Scientist: The target is a bacterial thioesterase with this sequence: MDKILKDFNFIIDIKVDWGDMDALQHVNNIEYFKYFQTARIAYFENINSGDLFAESRISTILGSTQCKFIYPLFYPDSISVGVRVESMADQYFTMKYEVKSHNHQRLVAIGDAKVVAFDYVNNVKTSIPDEVRNTIIGFEKTKVQILGKSSS

The starting design is a 68-residue minibinder: SRRLRYYIAVARFRARRTRDPRVRNFYYGVAALLQSFLDAGNDDDVEVYNSLYDPDGNELASFYIRIR

Folding the sequences together gives this model.
Amino acid sequence: MDKILKDFNFIIDIKVDWGDMDALQHVNNIEYFKYFQTARIAYFENINSGDLFAESRISTILGSTQCKFIYPLFYPDSISVGVRVESMADQYFTMKYEVKSHNHQRLVAIGDAKVVAFDYVNNVKTSIPDEVRNTIIGFEKTKVQILGKSSS
Amino acid sequence: SRRLRYYIAVARFRARRTRDPRVRNFYYGVAALLQSFLDAGNDDDVEVYNSLYDPDGNELASFYIRIR
């Protein structure tokens, strides 16, 4: 309980909307993935205020994901979503998420994702730009595990 | 793409068959997540592992796929 969000340097608050709930009075599980997306966007805005991805004509796509749904969310509530980069390879990085309910003071969900750097001009996976890589590593203060060393 | 559409159908089928609203919500969430992969055109090296627990830590449902 007291360890929720402790490993996260970047945390945002999101208000649960009444429209996020399904007919069964729970927040629909699809909304959790939208919360993750919101947190991921905010993370990169926070560390990369100059639109470094856009300048490189490189964006990101979701390659894989896991989500463990632990406690249901209800309206009204607010949540804190922690997001961090756990590891980096040449063409992708992994992110971790934790979601805490304010009303219940409980861990609601744990997630992770593999995020792939993608060149939308040439429609192909590509290397993470060095400036982006270095910015992430600097923000996470060397807690990021570097993968794929043997090829680069 | 055919594998993703198949698994979307499986998730929706499981959602319709359960009487537990938490499990139904879970499987519809899985279907929507897989749909987002399909919409993005990302149909190789896809891995999804979702699990649902009650407050006591008992697993209520899970869904795992890997597409290579």

How does it sit on the target?

Colleague: The binder's first strand pairs with a target strand, making backbone hydrogen bonds to the target's Thr65, Cys67 and Phe69. Alongside it, the binder's second helix rests against target residues including Leu24, Ile30 and Phe33. All the structures and outcomes here come from prediction, with no binding measured.

Scientist: The first mutant combines Val46→Thr and Leu52→Ser on the binder's strand. Val46 grazes the target's Gly63, and Leu52 packs against its Phe69. Is this mutant predicted to out-bind the start?

Colleague: No, it falls short, and no reliable pose emerges. Serine may leave the target's Phe69 ring poorly covered, but either change could be responsible. The starting design stays.

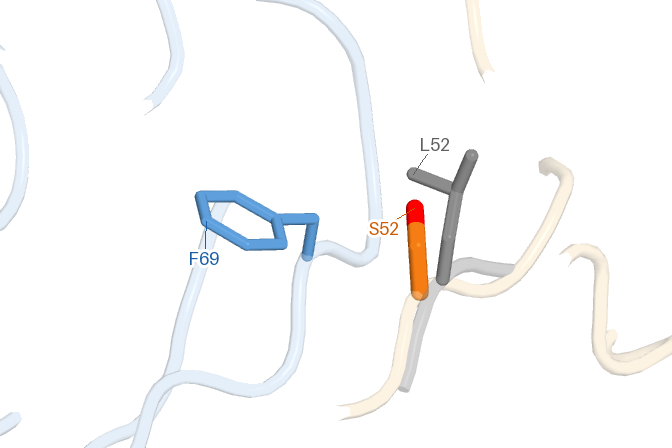
Leu52→Ser beside the target's Phe69, with the old side chain in gray, the new one in orange and target residues in blue. Each close-up shows one of several predicted models, with close polar atoms joined by dashes; the description keeps to bonds found in a majority of the models.

Scientist: Next come Gly29→Ala in the helix and Tyr49→Gly in the strand. Gly29 brushes the target's Asn29, Ile30 and Phe33, while Tyr49 pairs with its Thr65 and Cys67 and leans on Gln66. Do these changes weaken the predicted interaction?

Colleague: No, it tightens, and both are carried forward. Ala29 packs against the target's Asn29 and Ile30, and Gly49 keeps the backbone bonds, though the binder's Asp44 loses its salt bridge to the target's Lys125. Alanine may fill a small gap and steady the helix, but the two contributions can't be separated.

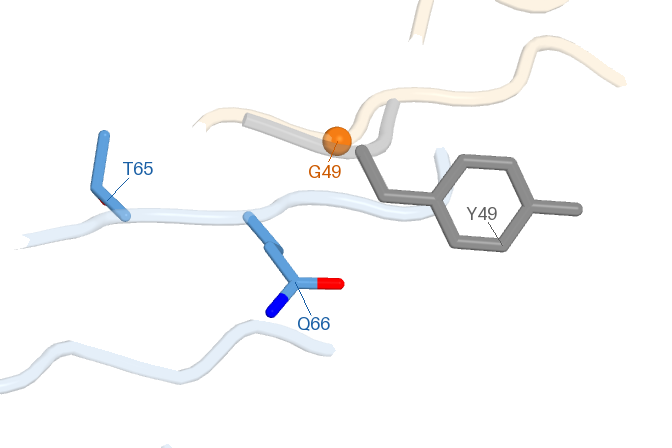
Tyr49→Gly with the target's Thr65 and Gln66.

Scientist: Gly49 now holds the target's Thr65 and Cys67 through backbone alone. Does Gly49→Ser improve predicted binding?

Colleague: No, it stays about the same, so glycine remains. Serine keeps the pairing and touches the target's Gln66, and the binder's Tyr53 reaches its Ile70. The backbone seems to do the useful work at position 49.

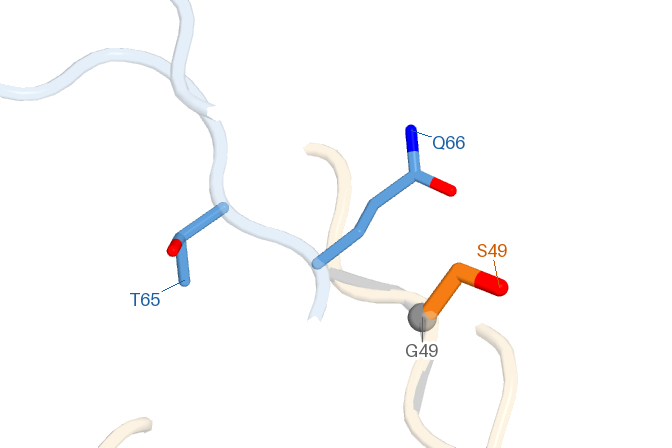
Gly49→Ser with the target's Thr65 and Gln66.

Scientist: The binder's loop residue Asn42 hydrogen-bonds to the backbone of the target's Leu62, and Ser51 pairs with its Cys67 and Phe69. Do Asn42→Asp and Ser51→Ala together raise, lower or preserve predicted binding?

Colleague: They lower it sharply, leaving no dependable pose, and neither is kept. Aspartate lacks asparagine's hydrogen-bond donor, and alanine is a poor strand former, so either could contribute.

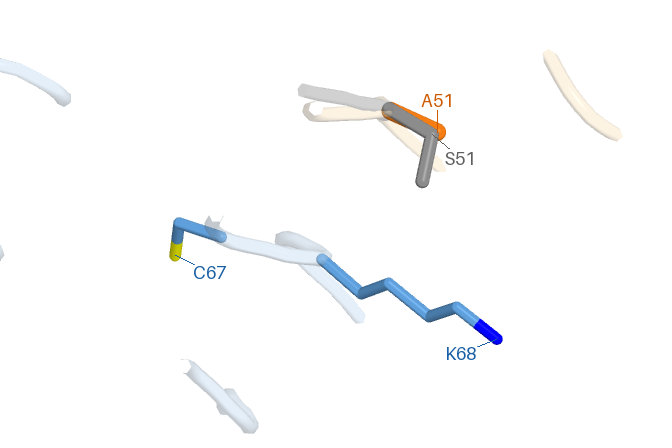
Ser51→Ala, laid onto the earlier design's pose, with the target's Cys67 and Lys68.

Scientist: Take that same Ser51, paired with the target's Cys67 and Phe69. Does predicted binding survive Ser51→Glu intact?

Colleague: Yes, intact, but with no gain, so serine stays. Glu51 keeps the pairing and lies against the target's Lys68. Elsewhere, the binder's Tyr53 gains contact with the target's Ile70, while Glu47 loses a backbone bond to the target's Gly63. Position 51 apparently doesn't require serine.

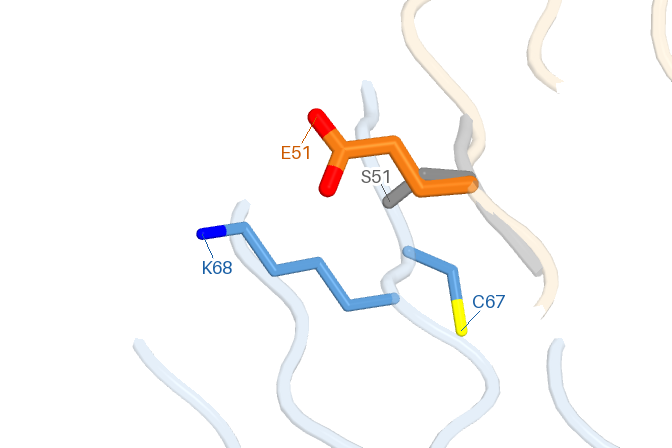
Ser51→Glu with the target's Cys67 and Lys68.

Scientist: In the binder's helix, Pro21 rests on the target's Leu24. Is Pro21→Ile expected to out-bind the best design so far?

Colleague: No, it ties, and proline stays. Isoleucine meets the same leucine, so one nonpolar contact seems simply to replace another.

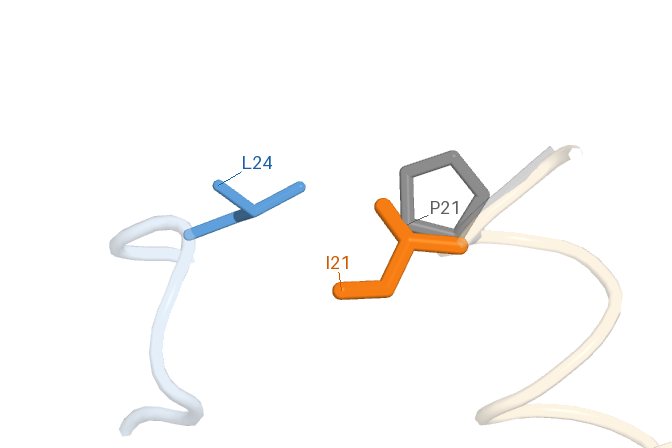
Pro21→Ile beside the target's Leu24.

Scientist: Farther along the helix, Phe37 lies across the target's Leu62, Ser64 and Thr65. Does Phe37→Leu weaken the modelled interaction?

Colleague: Yes, severely. The mutant can't be placed with confidence and is dropped. Leucine is hydrophobic too, but it probably can't cover that stretch of strand as a broad, flat ring does.

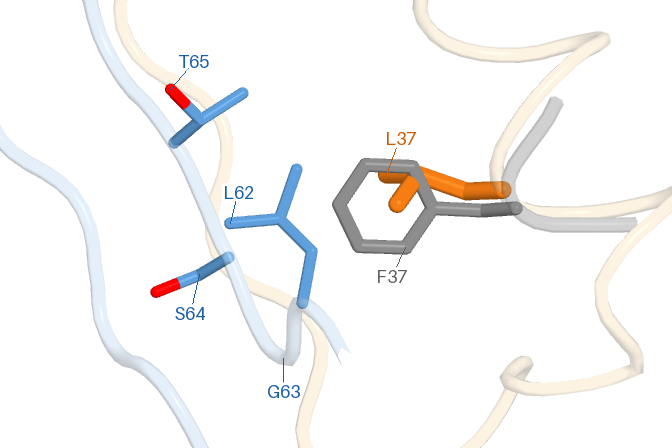
Phe37→Leu with the target's Leu62, Gly63, Ser64 and Thr65.

Scientist: The binder's Leu33 packs against the target's Phe33 and Thr65, and its Asp45 only skims the target's Gly63, Lys114 and Lys125. Do Leu33→Met and Asp45→Asn improve predicted binding?

Colleague: No, it gets worse, with no trustworthy pose, so both are discarded. The longer methionine may fit poorly, or removing a negative charge near the lysines may hurt. This mutant can't tell us which.

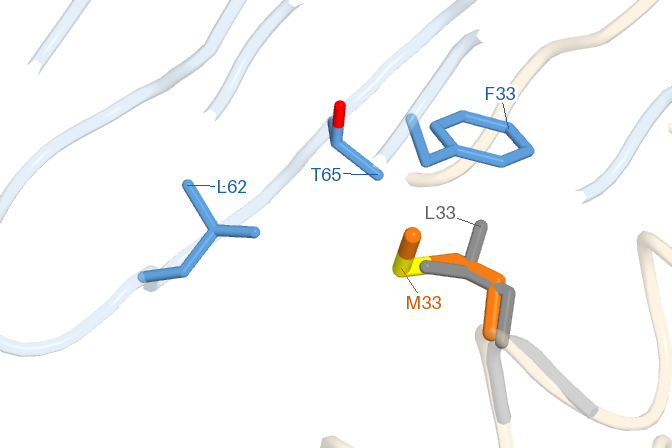
Leu33→Met with the target's Phe33, Leu62 and Thr65.

Scientist: With Leu33 still against the target's Phe33 and Thr65, does Leu33→Val alone raise, lower or preserve predicted binding?

Colleague: It raises it, making this the best design so far. Valine keeps the contact with the target's Phe33 and gives up Thr65. The contacts alone don't explain the gain, but a shorter side chain may let the helix settle more comfortably.

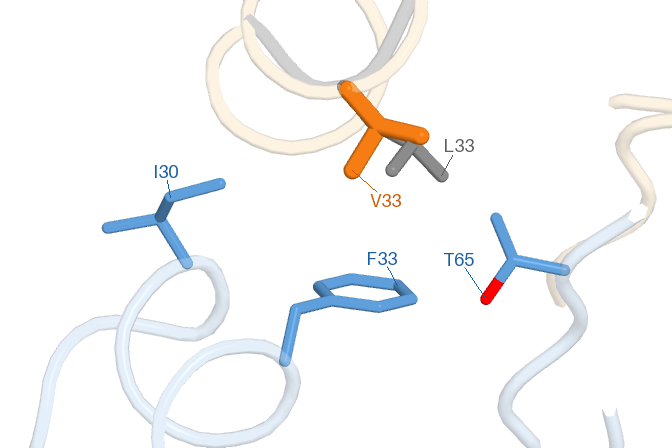
Leu33→Val with the target's Ile30, Phe33 and Thr65.

Scientist: Now the binder's Val33 sits on the target's Phe33, and its Arg22 lightly touches the target's Asn29. Does predicted binding survive Arg22→Ile with Val33→Trp?

Colleague: No, it weakens drastically, and no convincing pose remains. Tryptophan plausibly overfills a site where valine does better than leucine, though the loss of arginine could also matter. Neither change is kept.

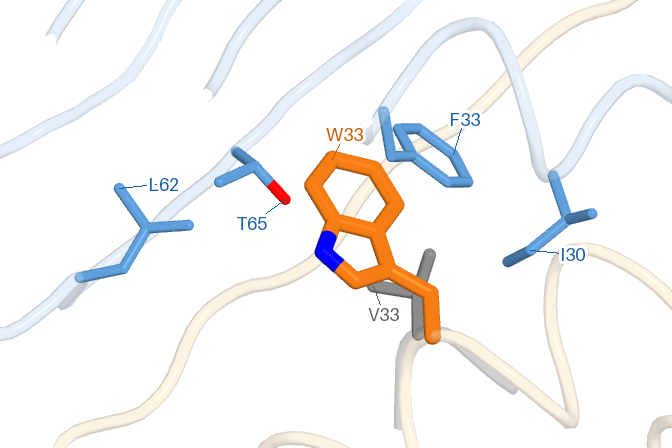
Val33→Trp with the target's Ile30, Phe33, Leu62 and Thr65.

Scientist: On the binder's strand, Tyr53 packs against the target's Lys68 and makes a backbone bond with its Phe69. Can Tyr53→Glu beat the best design so far in the predictions?

Colleague: No, it falls far short and has no reliable pose, so tyrosine stays. An acid beside a lysine looks attractive, but the ring's packing against that lysine and its support of the strand are probably worth more.

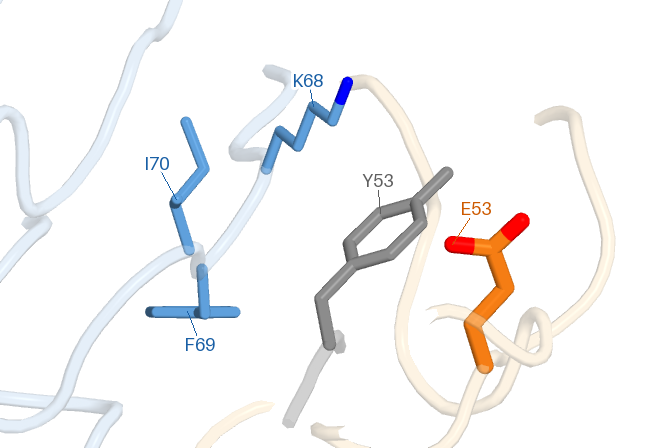
Tyr53→Glu, laid onto the earlier design's pose, with the target's Lys68, Phe69 and Ile70.

Scientist: In the current model, the binder's helix residue Asn25 hydrogen-bonds to the target's Asp22. Does Asn25→Leu weaken the predicted interaction?

Colleague: Yes, greatly, so asparagine stays. Leucine packs against the target's Asp22 and Leu24 but can't replace the hydrogen bond, and the binder's Phe26 loses a backbone bond to the target's Asn29. Covering an aspartate without giving it a polar partner is likely to be costly.

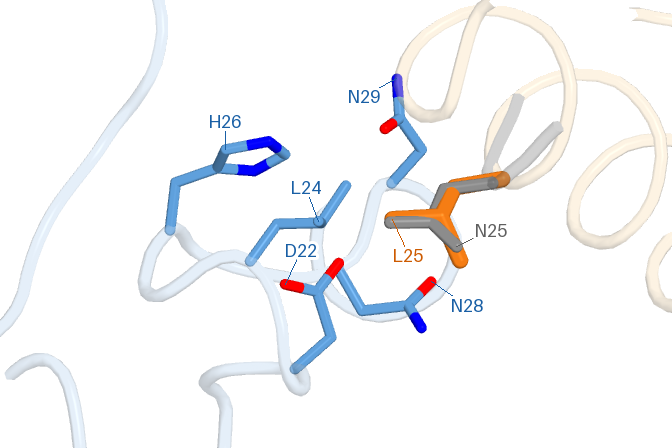
Asn25→Leu with the target's Asp22, Leu24, His26, Asn28 and Asn29.

Scientist: Next door, the binder's Phe26 has that bond to the target's Asn29 and packs against its Phe69. Does Phe26→Val improve predicted binding?

Colleague: No, it becomes much worse, and phenylalanine stays. Valine only grazes the target's Asn29 and no longer reaches Phe69. The binder's Asn25 and Asn50 gain some packing, but Phe37 loses part of its own, and Asn50 loses its bond to the target's Cys67. The aromatic contact may help position the whole helix.

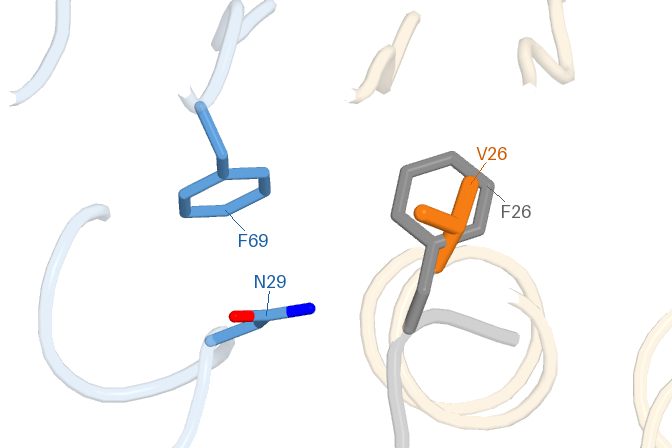
Phe26→Val with the target's Asn29 and Phe69.

Scientist: In the best design so far, the side chain of the binder's Asn50 hydrogen-bonds to the backbone of the target's Cys67. Does Asn50→Leu raise, lower or preserve predicted binding?

Colleague: It raises it by a wide margin, and the change is carried forward. Leucine packs against the target's Phe33, Gln66 and Cys67, and the binder's Val48 now rests on the target's Thr65. This spot is largely nonpolar, so burying a leucine probably repays the lost hydrogen bond. Compare position 25, where the same swap faces an aspartate.

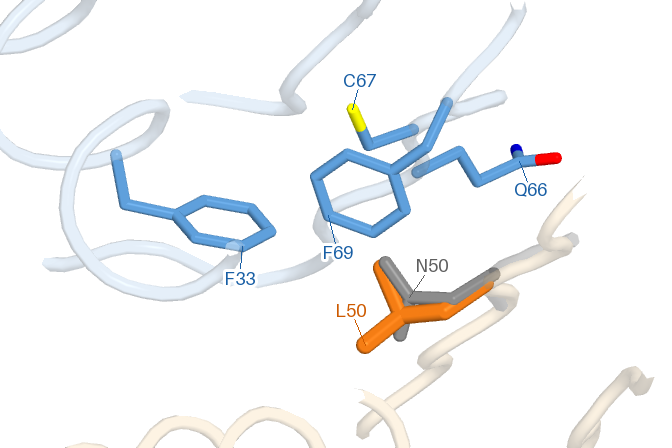
Asn50→Leu with the target's Phe33, Gln66, Cys67 and Phe69.

Scientist: The binder's Pro21 still rests on the target's Leu24. Does predicted binding survive Pro21→Met intact?

Colleague: Yes, it is essentially unchanged, and proline stays. Methionine touches the same leucine, as isoleucine does, which suggests that extra nonpolar bulk buys little here.

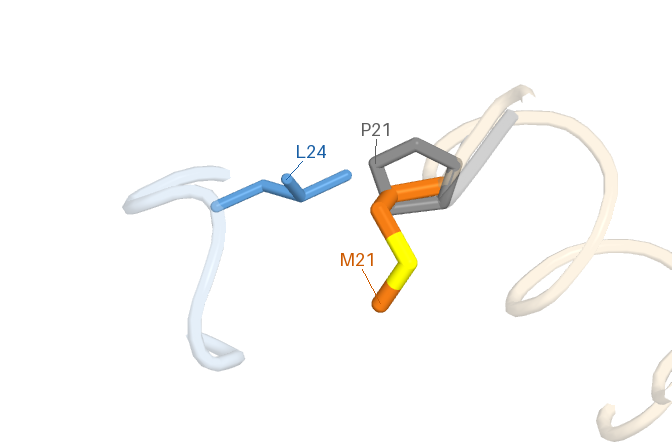
Pro21→Met beside the target's Leu24.

Scientist: The binder's Phe26 packs against the target's Phe69, and its Ala29 against the target's Asn29 and Ile30. Is a mutant with Phe26→Gln and Ala29→Tyr expected to out-bind the best design so far?

Colleague: No, it falls well behind, with no credible pose, and is dropped. Glutamine removes a ring that already appears important, while tyrosine may crowd the space alanine occupies. Their shares of the loss are unknown.

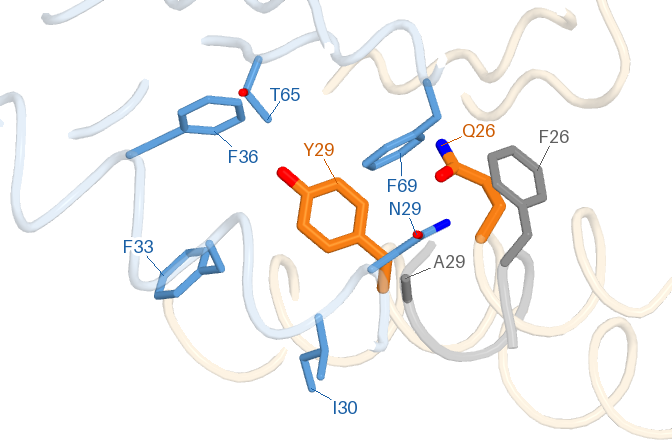
Ala29→Tyr and Phe26→Gln with the target's Asn29, Ile30, Phe33, Phe36, Thr65 and Phe69.

Scientist: The binder's Glu47 pairs with the backbone of the target's Gly63 and Thr65, while Tyr53 pairs with its Phe69 and leans on Lys68. Do Glu47→Gln and Tyr53→Ile weaken the predicted interaction?

Colleague: Yes, they do, so neither is kept. The backbone bonds persist, Ile53 packs against the target's Lys68, Phe69 and Ile70, and the binder's Asp44 regains its salt bridge to the target's Lys125. However, the binder's Pro55 leaves the target's Tyr71. Losing the ring at 53 may shift that end of the strand, though the change isn't isolated.

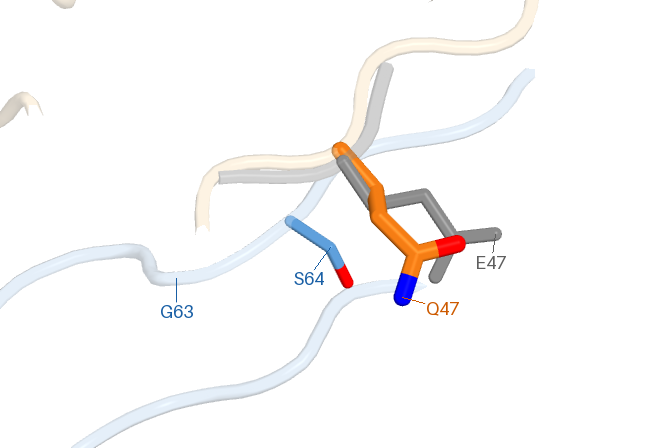
Glu47→Gln with the target's Gly63 and Ser64.

Scientist: Starting again from Glu47, paired with the target's Gly63 and Thr65, does Glu47→Lys improve predicted binding?

Colleague: No, it stays about the same, and glutamate remains. Lysine keeps the backbone bonds and adds contact with the target's Ser64. Since even reversing the charge is tolerated, the previous mutant's loss more likely comes from position 53.

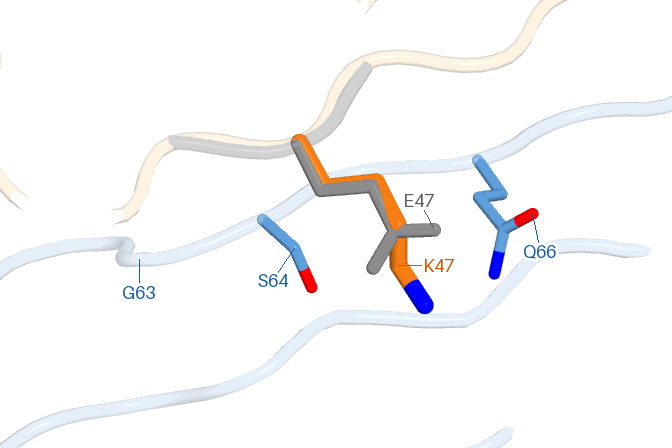
Glu47→Lys with the target's Gly63, Ser64 and Gln66.

Scientist: Which design is best overall?

Colleague: The one carrying Gly29→Ala, Leu33→Val, Tyr49→Gly and Asn50→Leu. It is predicted to bind far better than the start, and its interface is modelled with confidence. Its sequence is: SRRLRYYIAVARFRARRTRDPRVRNFYYAVAAVLQSFLDAGNDDDVEVGLSLYDPDGNELASFYIRIR

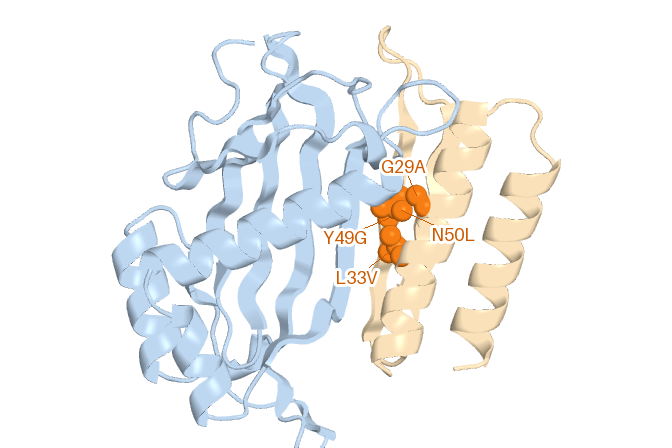
The whole final complex, with the target in pale blue, the binder in pale orange and the side chains that differ from the start as orange spheres.

Scientist: So what does this target want from a binder?

Colleague: The predictions favor a strand paired with the target from Gly63 to Phe69, with a helix packed alongside. Binder positions 47, 49 and 51 work mainly through backbone and accept the single changes tried, as does position 21. The side chains that stand out are leucine at 50 against the target's Phe33, aromatic rings at 26, 37 and 53, and a hydrogen-bonding residue at 25 facing the target's Asp22. Compact valine suits position 33, and alanine appears to suit 29. Leu52, Asn42 and Asp45 seem worth keeping, though they change only in double mutants.

The predictions argue against shrinking the rings at 26 and 37, putting an acid at 53, or making 25 hydrophobic. Less certainly, they also warn against bulk at 29 and 33, where the helix lies close to the target.